The target was a bacterial ABM domain-containing protein. Its site combined the N-terminal segment with nearby helices, strands and loops, and the binder was an antibody Fv.

Target sequence: MLSIRPLDPVVPIHQQLQCSESPVVLVNLFTVDQDDIPDLLRAWELDANWMKLRAGYISTQLHQAIGGSSMFLNYAVWESVERFREAFSHPDFANALGRYPSSALAMPHLFTKVAVPNICTV

Starting heavy and light chains: VH: QVQLVQSGAEVKKPGASVKVSCKASGYSFDDNRLNWMRQAPGQGLEWMGWIVILLGIPKYADKFQGRVTFTLDTSISTAYMELSRLRSDDTAVYYCAREVDRRTIIGYWGQGTLVTVSS VL: DVVMTQSPLSLPVTLGQPASISCRSSQSLLGSKGNTLRHWYLQKPGQSPQLLIYKISNRASGVPDRFSGSGSGTDFTLKISRVEAEDVGVYYCMQMPDGILTFGQGTKLEIK

Folding the sequences together gives this model.
Amino acid sequence: MLSIRPLDPVVPIHQQLQCSESPVVLVNLFTVDQDDIPDLLRAWELDANWMKLRAGYISTQLHQAIGGSSMFLNYAVWESVERFREAFSHPDFANALGRYPSSALAMPHLFTKVAVPNICTV
Amino acid sequence: QVQLVQSGAEVKKPGASVKVSCKASGYSFDDNRLNWMRQAPGQGLEWMGWIVILLGIPKYADKFQGRVTFTLDTSISTAYMELSRLRSDDTAVYYCAREVDRRTIIGYWGQGTLVTVSS
Amino acid sequence: DVVMTQSPLSLPVTLGQPASISCRSSQSLLGSKGNTLRHWYLQKPGQSPQLLIYKISNRASGVPDRFSGSGSGTDFTLKISRVEAEDVGVYYCMQMPDGILTFGQGTKLEIK
């Protein structure tokens, strides 16, 4: 079963879910025991297949940490905070948490783009 | 020290609803799951479900699906369990319980709340 | 539906004697990952349940070393090497695969 902890304990994600930003980026950092990586990837695949059918889903990309680290980063884009909130409030999402190995921990947080002159745009 | 303090005993009539509170202290109220269990008089423990505190995501046991609701008020570190359409066989002590680590071990229990459903 | 079956359901024991409680799951959980999902609780008279043994064989903080746990697959066991008066209560096994918690029926330990 997936454990969930705030990435930012000062402004945790449940406070962000009251915002009305559009579009929004989900960053979700995972830690997992090395031996449980295959189970994490299988659970994440099932989770992602369900998520991509939700209204407001735009994209997702899972990244594996390098150098033998057992961390993962999910970078996902949603149309709005409201759409993201609706998706994870679905009973099927709660069921998905049970498929993850017990060593798995997720630290999710929501972001928006920031323009920095000559570097990046919104 | 971690503590879970529940609301007091309640007497309800069949068809009513009850809302039990569970106030946490001594730890961050945004970590992991809070579980709800009940125990009818002279009977064993029955799991009702859990809520992921950080996201407010509930999981209900099949038996209670459609009658139970878990909610949170994070500003006062309090969780709630509401059971609707009460019957006499819902008479029980209701417990909240918290995981001692992030990996599925329940180690802290509230004192329990007796709910009596009688005509 | 996972079913947890405890045996015995009533356990009268002479003070100072050993006691053994077994739990059988309808679902087999093999290997060290399955061990992480199985625990024992004690509910003393008039109290809330308390964690006794976690992950099959690990004693919770403050639990005397006369308590021990073992098992794998479908079966796991709690043993008390010498029962004391303070050990009276109802013992529950529990498992939680896929985030679903299932308790055994309970074993009531009493002093003869």
């Amino acid at each position: 079963m997936l454990s969930i902890r705030p990435l930012d304990p000062v402004v945790p994600i449940h406070q962000q879910l009251q915002c009305s930003e559009s579009p929004v980026v989900l960053v979700n950092l995972f830690t997992v025991d090395q031996d449980d990586i295959p189970d994490l990837l299988r659970a994440w695949e099932l989770d992602a297949n369900w998520m991509k059918l939700r209204a407001g889903y735009i994209s997702t990309q899972l990244h594996q940490a390098i150098g033998g680290s057992s961390m993962f980063l999910n970078y996902a884009v949603w149309e709005s905070v409201e759409r993201f909130r609706e998706a994870f409030s679905h009973p099927d999402f709660a069921n998905a948490l049970g498929r993850y190995p017990s060593s798995a921990l997720a630290m999710p947080h929501l972001f928006t783009k920031v323009a920095v002159p000559n570097i990046c745009t919104v | 020290q971690v503590q879970l303090v529940q609301s007091g005993a309640e007497v309800k009539k069949p068809g009513a609803s009850v809302k039990v509170s569970c106030k946490a202290s001594g730890y961050s109220f945004d970590d992991n799951r809070l579980n709800w269990m009940r125990q009818a008089p002279g009977q064993g423990l029955e799991w009702m479900g859990w809520i992921v505190i950080l996201l407010g995501i509930p999981k209900y046991a099949d038996k209670f699906q459609g009658r139970v609701t878990f909610t949170l008020d994070t500003s006062i570190s309090t969780a709630y369990m509401e059971l609707s359409r009460l019957r006499s066989d819902d008479t029980a002590v209701y417990y909240c319980a918290r995981e001692v680590d992030r990996r599925t071990i329940i180690g802290y229990w509230g004192q329990g709340t007796l709910v009596t459903v009688s005509s | 539906d996972v079913v947890m079956t405890q045996s015995p359901l009533s356990l009268p024991v002479t003070l100072g004697q050993p006691a053994s409680i077994s739990c059988r799951s309808s679902q087999s959980l093999l290997g060290s990952k399955g061990n992480t999902l199985r625990h024992w609780y004690l509910q003393k008279p008039g109290q809330s349940p308390q964690l006794l043994i976690y992950k099959i064989s690990n004693r919770a903080s403050g639990v005397p070393d006369r308590f021990s746990g073992s098992g794998s697959g479908t079966d796991f066991t709690l043993k008390i090497s010498r029962v004391e008066a303070e050990d009276v209560g109802v013992y529950y096994c529990m498992q939680m695969p896929d985030g679903i918690l299932t308790f055994g029926q309970g074993t009531k330990l009493e002093i003869k």

Numbering runs sequentially along each chain, without an antibody numbering scheme. The target offered hydrophobic side chains such as M1, I4, I13 and F88, polar ones such as N95, S102 and S103, and charges including R5 and D39. All structures and binding effects described here were predicted by computation; none was measured. Each step was compared with the reference, the best design up to that point.

## Step 1: Heavy-chain K59E

Heavy-chain K59, which hydrogen-bonded to target N95, became glutamate. Predicted affinity decreased sharply. The variant could not be placed reliably on the target, so its contacts were uncertain, but losing a hydrogen-bond donor and reversing the charge may both have mattered.

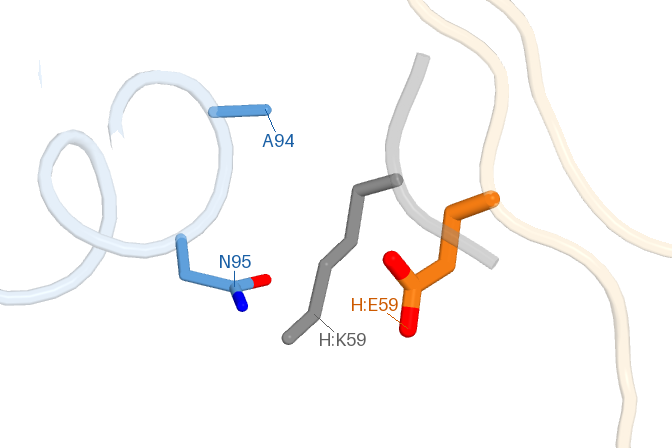
Heavy-chain K59E is shown with the old side chain gray, the new one orange, and target A94 and N95 blue. Dashes in these pictures mark polar contacts in a single prediction; some don't hold up in repeat predictions, and the text doesn't count them.

## Step 2: Heavy-chain N32Y

Tyrosine replaced heavy-chain N32, which had hydrogen bonds to target S3 and, backbone to backbone, I4. Predicted affinity increased, making this the reference. The tyrosine hydrogen-bonded to target R5, and heavy-chain D30 to target H14. These gains apparently outweighed losing the asparagine's bonds and one between light-chain T36 and target S102.

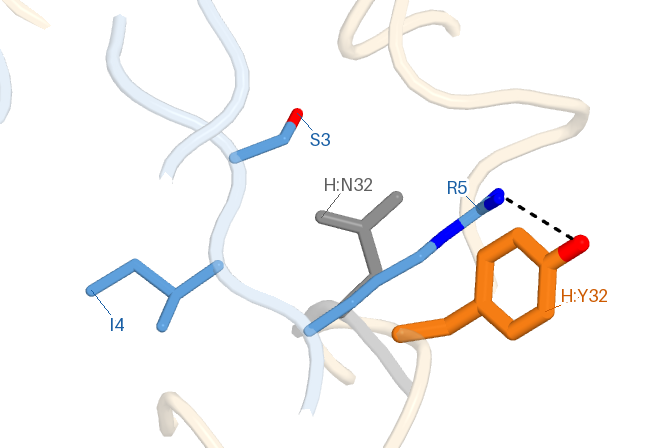
Heavy-chain N32Y appears with target S3, I4 and R5.

## Step 3: Heavy-chain R102Y, light-chain G99W

Before mutation, heavy-chain R102 hydrogen-bonded to target S3 and T31 and rested against L105, while light-chain G99 grazed target M1 and G98. The pair brought a large decrease in predicted affinity. Tyrosine kept the backbone bond to S3 but traded T31 and L105 for packing against S3 and R5. Tryptophan lay against target M1, G98 and S102. Either ring may have fitted poorly despite the added contact.

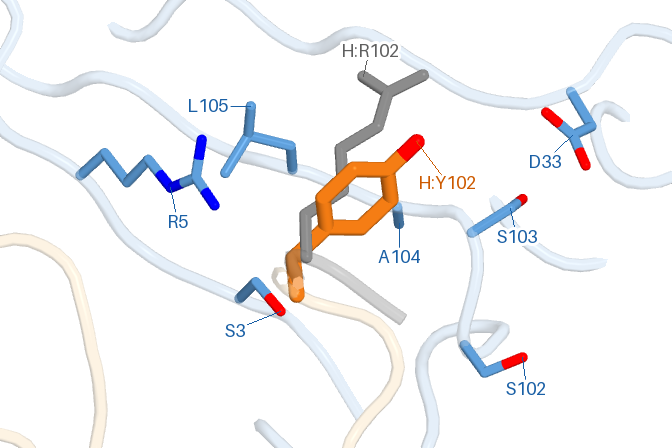
Heavy-chain R102Y is drawn with target residues including S3, R5 and L105.

## Step 4: Heavy-chain R103H, light-chain D98L

Heavy-chain R103 had formed a salt bridge with target D33, and light-chain D98 had skimmed target G98 and R99. With histidine and leucine in their places, predicted affinity increased greatly, and both entered the reference. Histidine packed against target S102 and S103 and hydrogen-bonded to S102, including backbone to backbone. Its compact polar ring probably suited this serine loop. Leucine remained peripheral, while the light-chain S32 backbone gained a bond to target D39.

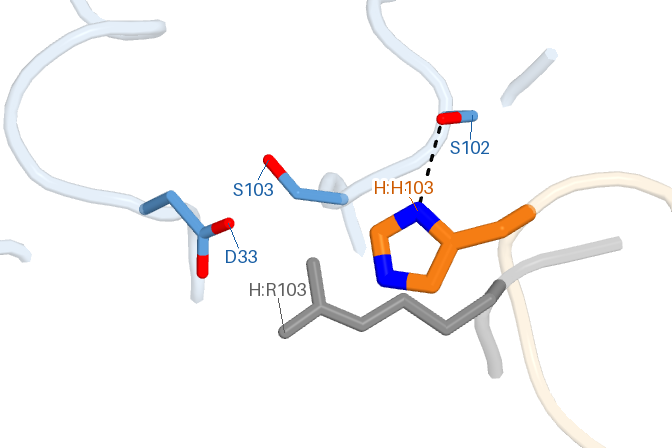
Heavy-chain R103H appears with target D33, S102 and S103.

## Step 5: Heavy-chain H103R, light-chain K33R

Arginine replaced both heavy-chain H103, on the serine loop, and light-chain K33, which salt-bridged target D33, D35 and D36. Predicted affinity decreased. Heavy-chain R103 left the serines for target D33, and light-chain R33 kept a salt bridge only to D36. Either loss could have been responsible.

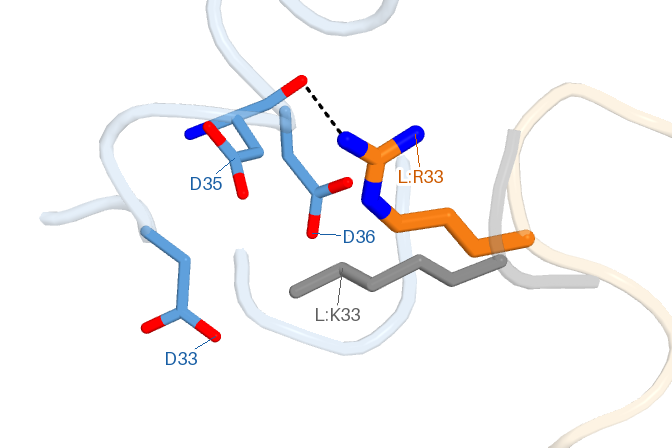
Light-chain K33R is shown with target D33, D35 and D36.

## Step 6: Light-chain L98D

Light-chain L98, in faint contact with target G98 and R99, reverted to aspartate. This alone decreased predicted affinity, indicating that leucine had contributed in step 4. Aspartate brushed only G98. Light-chain T36 regained its bond to target S102, but light-chain S32 lost its bond to target D39, suggesting an indirect effect on loop placement.

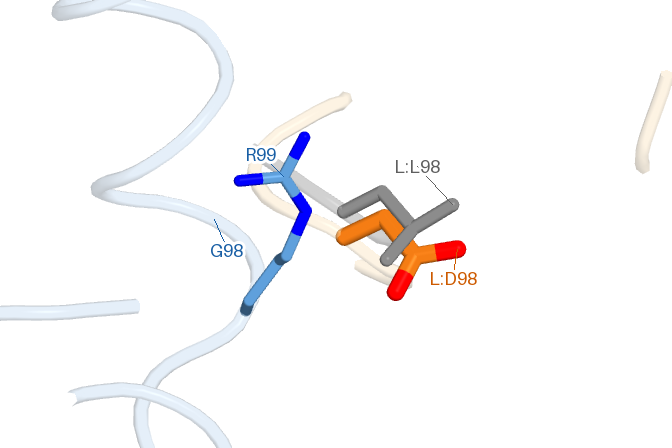
Light-chain L98D appears with target G98 and R99.

## Step 7: Heavy-chain D31I and H103S

These mutations altered heavy-chain D31, which met target R5 through packing and a backbone hydrogen bond, and H103 on the serine loop. A decrease in predicted affinity followed. Isoleucine preserved the R5 contacts and added target P6, whereas serine merely grazed target S3. Losing the serine loop was the likelier cause, though neither mutation was tested alone.

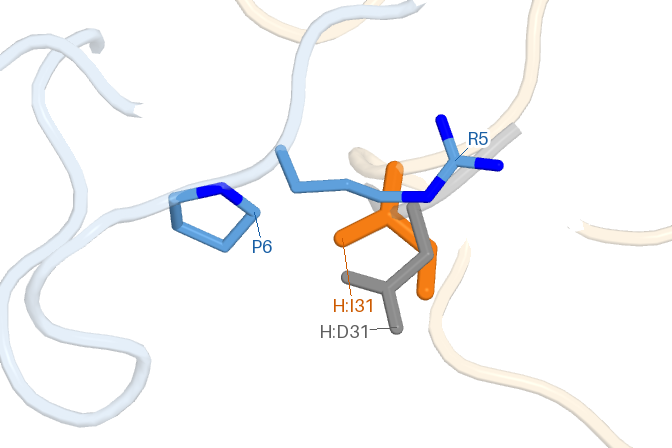
Heavy-chain D31I is drawn with target R5 and P6.

## Step 8: Heavy-chain D31I and L54Y

Heavy-chain D31I, beside target R5, was next paired with mutation of heavy-chain L54, which nestled among target I4, R5, P6 and I13. Predicted affinity decreased steeply. Isoleucine retained the R5 contacts, while tyrosine left R5, reached P12 and H14, and bonded to the I13 backbone. Heavy-chain D101 lost its salt bridge to R5, perhaps because the larger ring shifted the binder.

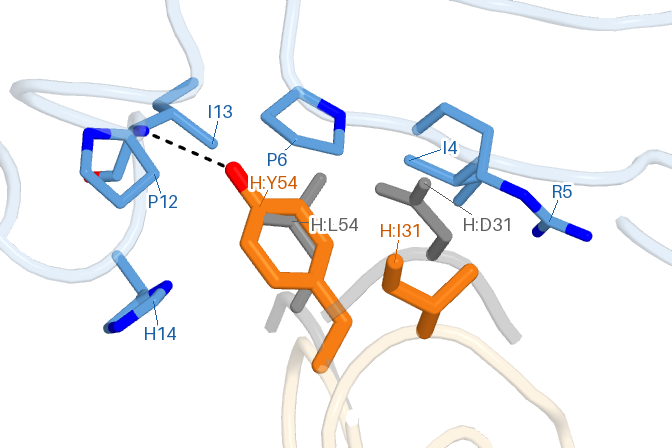
Heavy-chain L54Y and D31I appear with target I4, R5, P6, P12, I13 and H14.

## Step 9: Heavy-chain R102N, light-chain L98E

In the reference, heavy-chain R102 hydrogen-bonded to target T31 and the S103 backbone and touched L105; light-chain L98 skimmed target G98 and R99. Replacing both decreased predicted affinity. Asparagine, probably too short, made only faint contacts, and neighbouring H103 lost its bonds to target S102. Glutamate packed against G98 but, like aspartate earlier, may have carried its own cost.

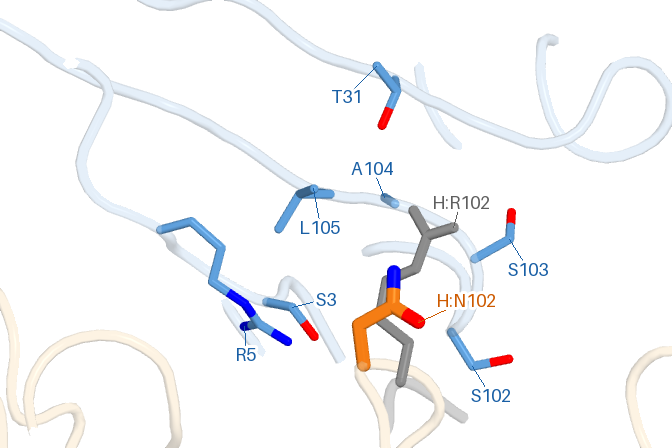
Heavy-chain R102N is shown with target residues including T31, S103 and L105.

## Step 10: Heavy-chain L54F, light-chain M96Q

Phenylalanine replaced heavy-chain L54 in the patch around target I4 and I13, and glutamine replaced light-chain M96, which just reached target M1. Predicted affinity decreased greatly. The ring gained target H14 but lost P6, and glutamine found no lasting partner. The salt bridge from heavy-chain D101 to target R5 again disappeared, consistent with aromatic crowding, although glutamine could have contributed.

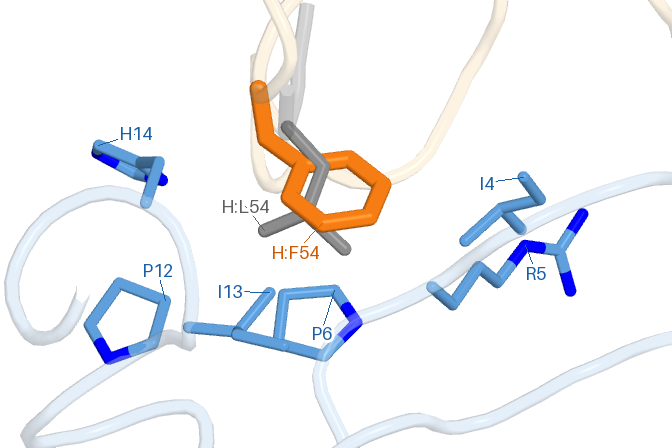
Heavy-chain L54F appears with target residues including I4, P6, I13 and H14.

## Step 11: Heavy-chain I53P

Heavy-chain I53, which had no persistent target contact, became proline. Predicted affinity was essentially unchanged, and the reference stood. Proline brushed target H14, while heavy-chain H103 lost some contact with target S102. The position's minor role at the interface may explain this tolerance.

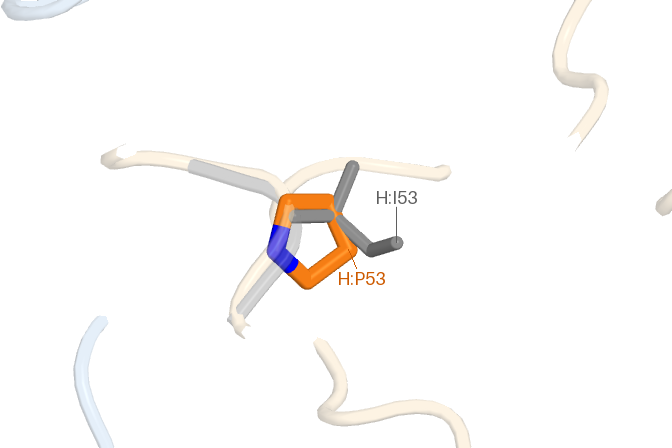
Heavy-chain I53P is shown with no target residue near enough to draw.

## Step 12: Light-chain M96E and P97L

Of the two light-chain residues mutated, M96 had lightly touched target M1 and P97 had lacked a stable contact. Predicted affinity increased, and both mutations joined the reference. Glutamate packed against M1, while leucine made no lasting contact. Heavy-chain D101 gained a backbone bond to target R5, although heavy-chain R102 lost target T31 and L105. Closer contact with M1 or a loop freed of proline might have helped; their shares were not separated.

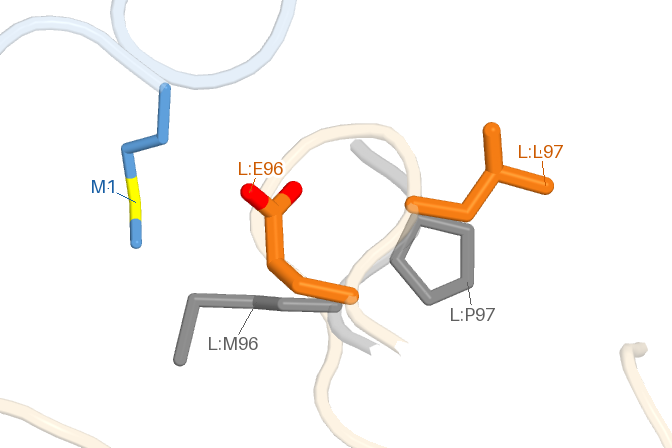
Light-chain M96E and P97L appear with target M1.

## Step 13: Heavy-chain D30S and H103Q

This step replaced heavy-chain D30 and H103, hydrogen-bonded to target H14 and S102 respectively. Predicted affinity held about level, and neither mutation was kept. Serine only grazed H14, but glutamine maintained bonding and packing with S102, suggesting that it could do much of histidine's job.

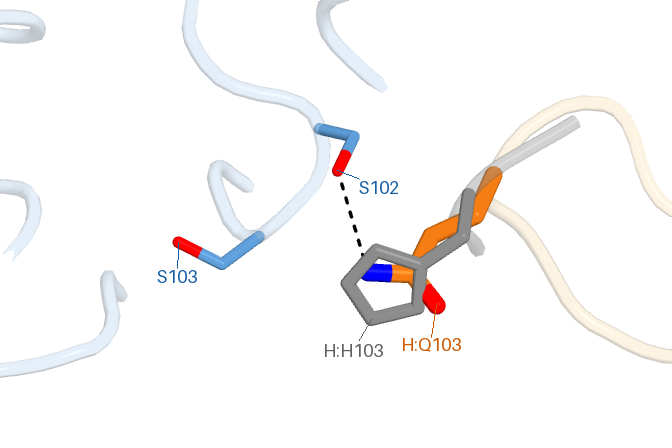
Heavy-chain H103Q is drawn with target S102 and S103.

## Step 14: Heavy-chain H103L

Heavy-chain H103, bonded to target S102 and resting against both loop serines, became leucine. Predicted affinity decreased. Leucine still packed against S102 but lost the hydrogen bond and the S103 contact, so this loop probably preferred a polar partner.

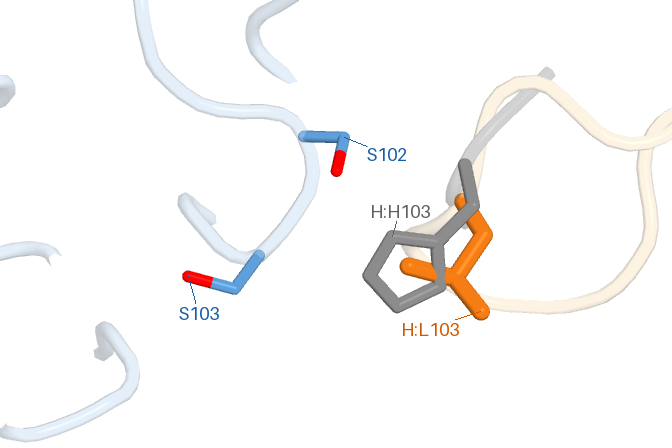
Heavy-chain H103L appears with target S102 and S103.

## Step 15: Heavy-chain K59L and H103S

Heavy-chain K59 and H103, which hydrogen-bonded to target N95 and S102 respectively, were mutated together. The decrease in predicted affinity was large. Leucine scarcely reached target A94 and N95, and serine only brushed target S3. Both lost bonds plausibly mattered, since leucine lacks a polar tip and serine lacks reach.

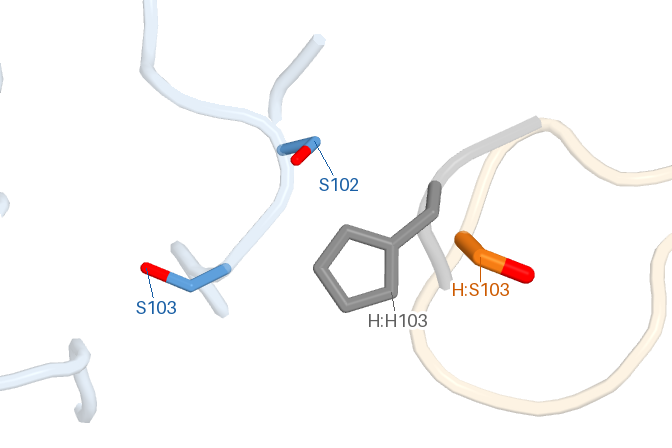
Heavy-chain H103S is shown with target S102 and S103.

## Step 16: Heavy-chain T104V

Valine replaced heavy-chain T104, which made only glancing contact with target M1. Predicted affinity decreased sharply. Valine had no sustained target contact, a difference too small to explain the result. However, target R5 lost its backbone bonds from heavy-chain D31 and D101 and the D101 salt bridge, so the threonine hydroxyl may have supported the binder's loop shape.

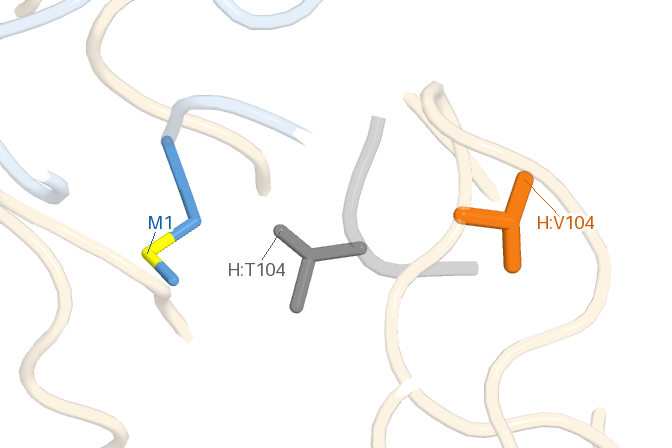
Heavy-chain T104V appears with target M1.

## What this target wanted

The best design came from step 12 and carried heavy-chain N32Y and R103H with light-chain M96E, P97L and D98L. Its interface was modelled confidently, and its predicted affinity was far above that of the start.

Final sequences: VH: QVQLVQSGAEVKKPGASVKVSCKASGYSFDDYRLNWMRQAPGQGLEWMGWIVILLGIPKYADKFQGRVTFTLDTSISTAYMELSRLRSDDTAVYYCAREVDRHTIIGYWGQGTLVTVSS VL: DVVMTQSPLSLPVTLGQPASISCRSSQSLLGSKGNTLRHWYLQKPGQSPQLLIYKISNRASGVPDRFSGSGSGTDFTLKISRVEAEDVGVYYCMQELLGILTFGQGTKLEIK

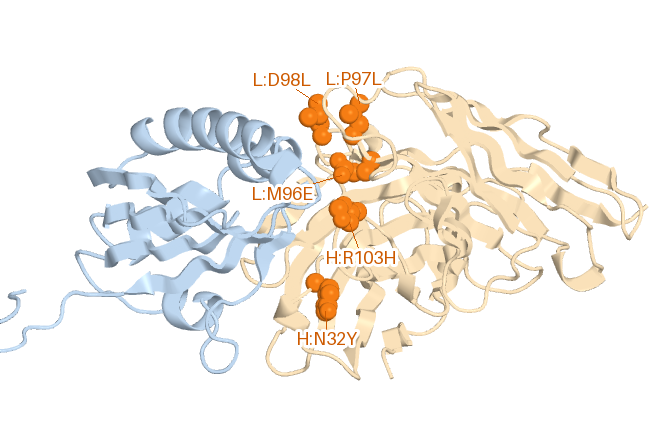
The final complex is shown with the target pale blue, the binder pale orange, and side chains differing from the start as orange spheres.

The predictions favored a hydrophobic centre, with heavy-chain W50, V52, L54, L55 and I57 covering target M1, I4, I13, F88 and their neighbours. Around it, heavy-chain K59 offered a long hydrogen-bond donor to target N95, and heavy-chain D101 a negative charge to target R5. The serine loop was best served by a medium-length polar residue at heavy-chain 103, histidine or possibly glutamine. Heavy-chain Y32, R102 and T104 were also preferred, as were light-chain L98 and the light-chain E96 and L97 pair.

Single mutations argued against acids at heavy-chain 59 and light-chain 98, and against nonpolar replacements at heavy-chain 103 and 104. Paired mutations suggested, less firmly, avoiding aromatic rings at heavy-chain 54 and 102 and short side chains at heavy-chain 102 and 103.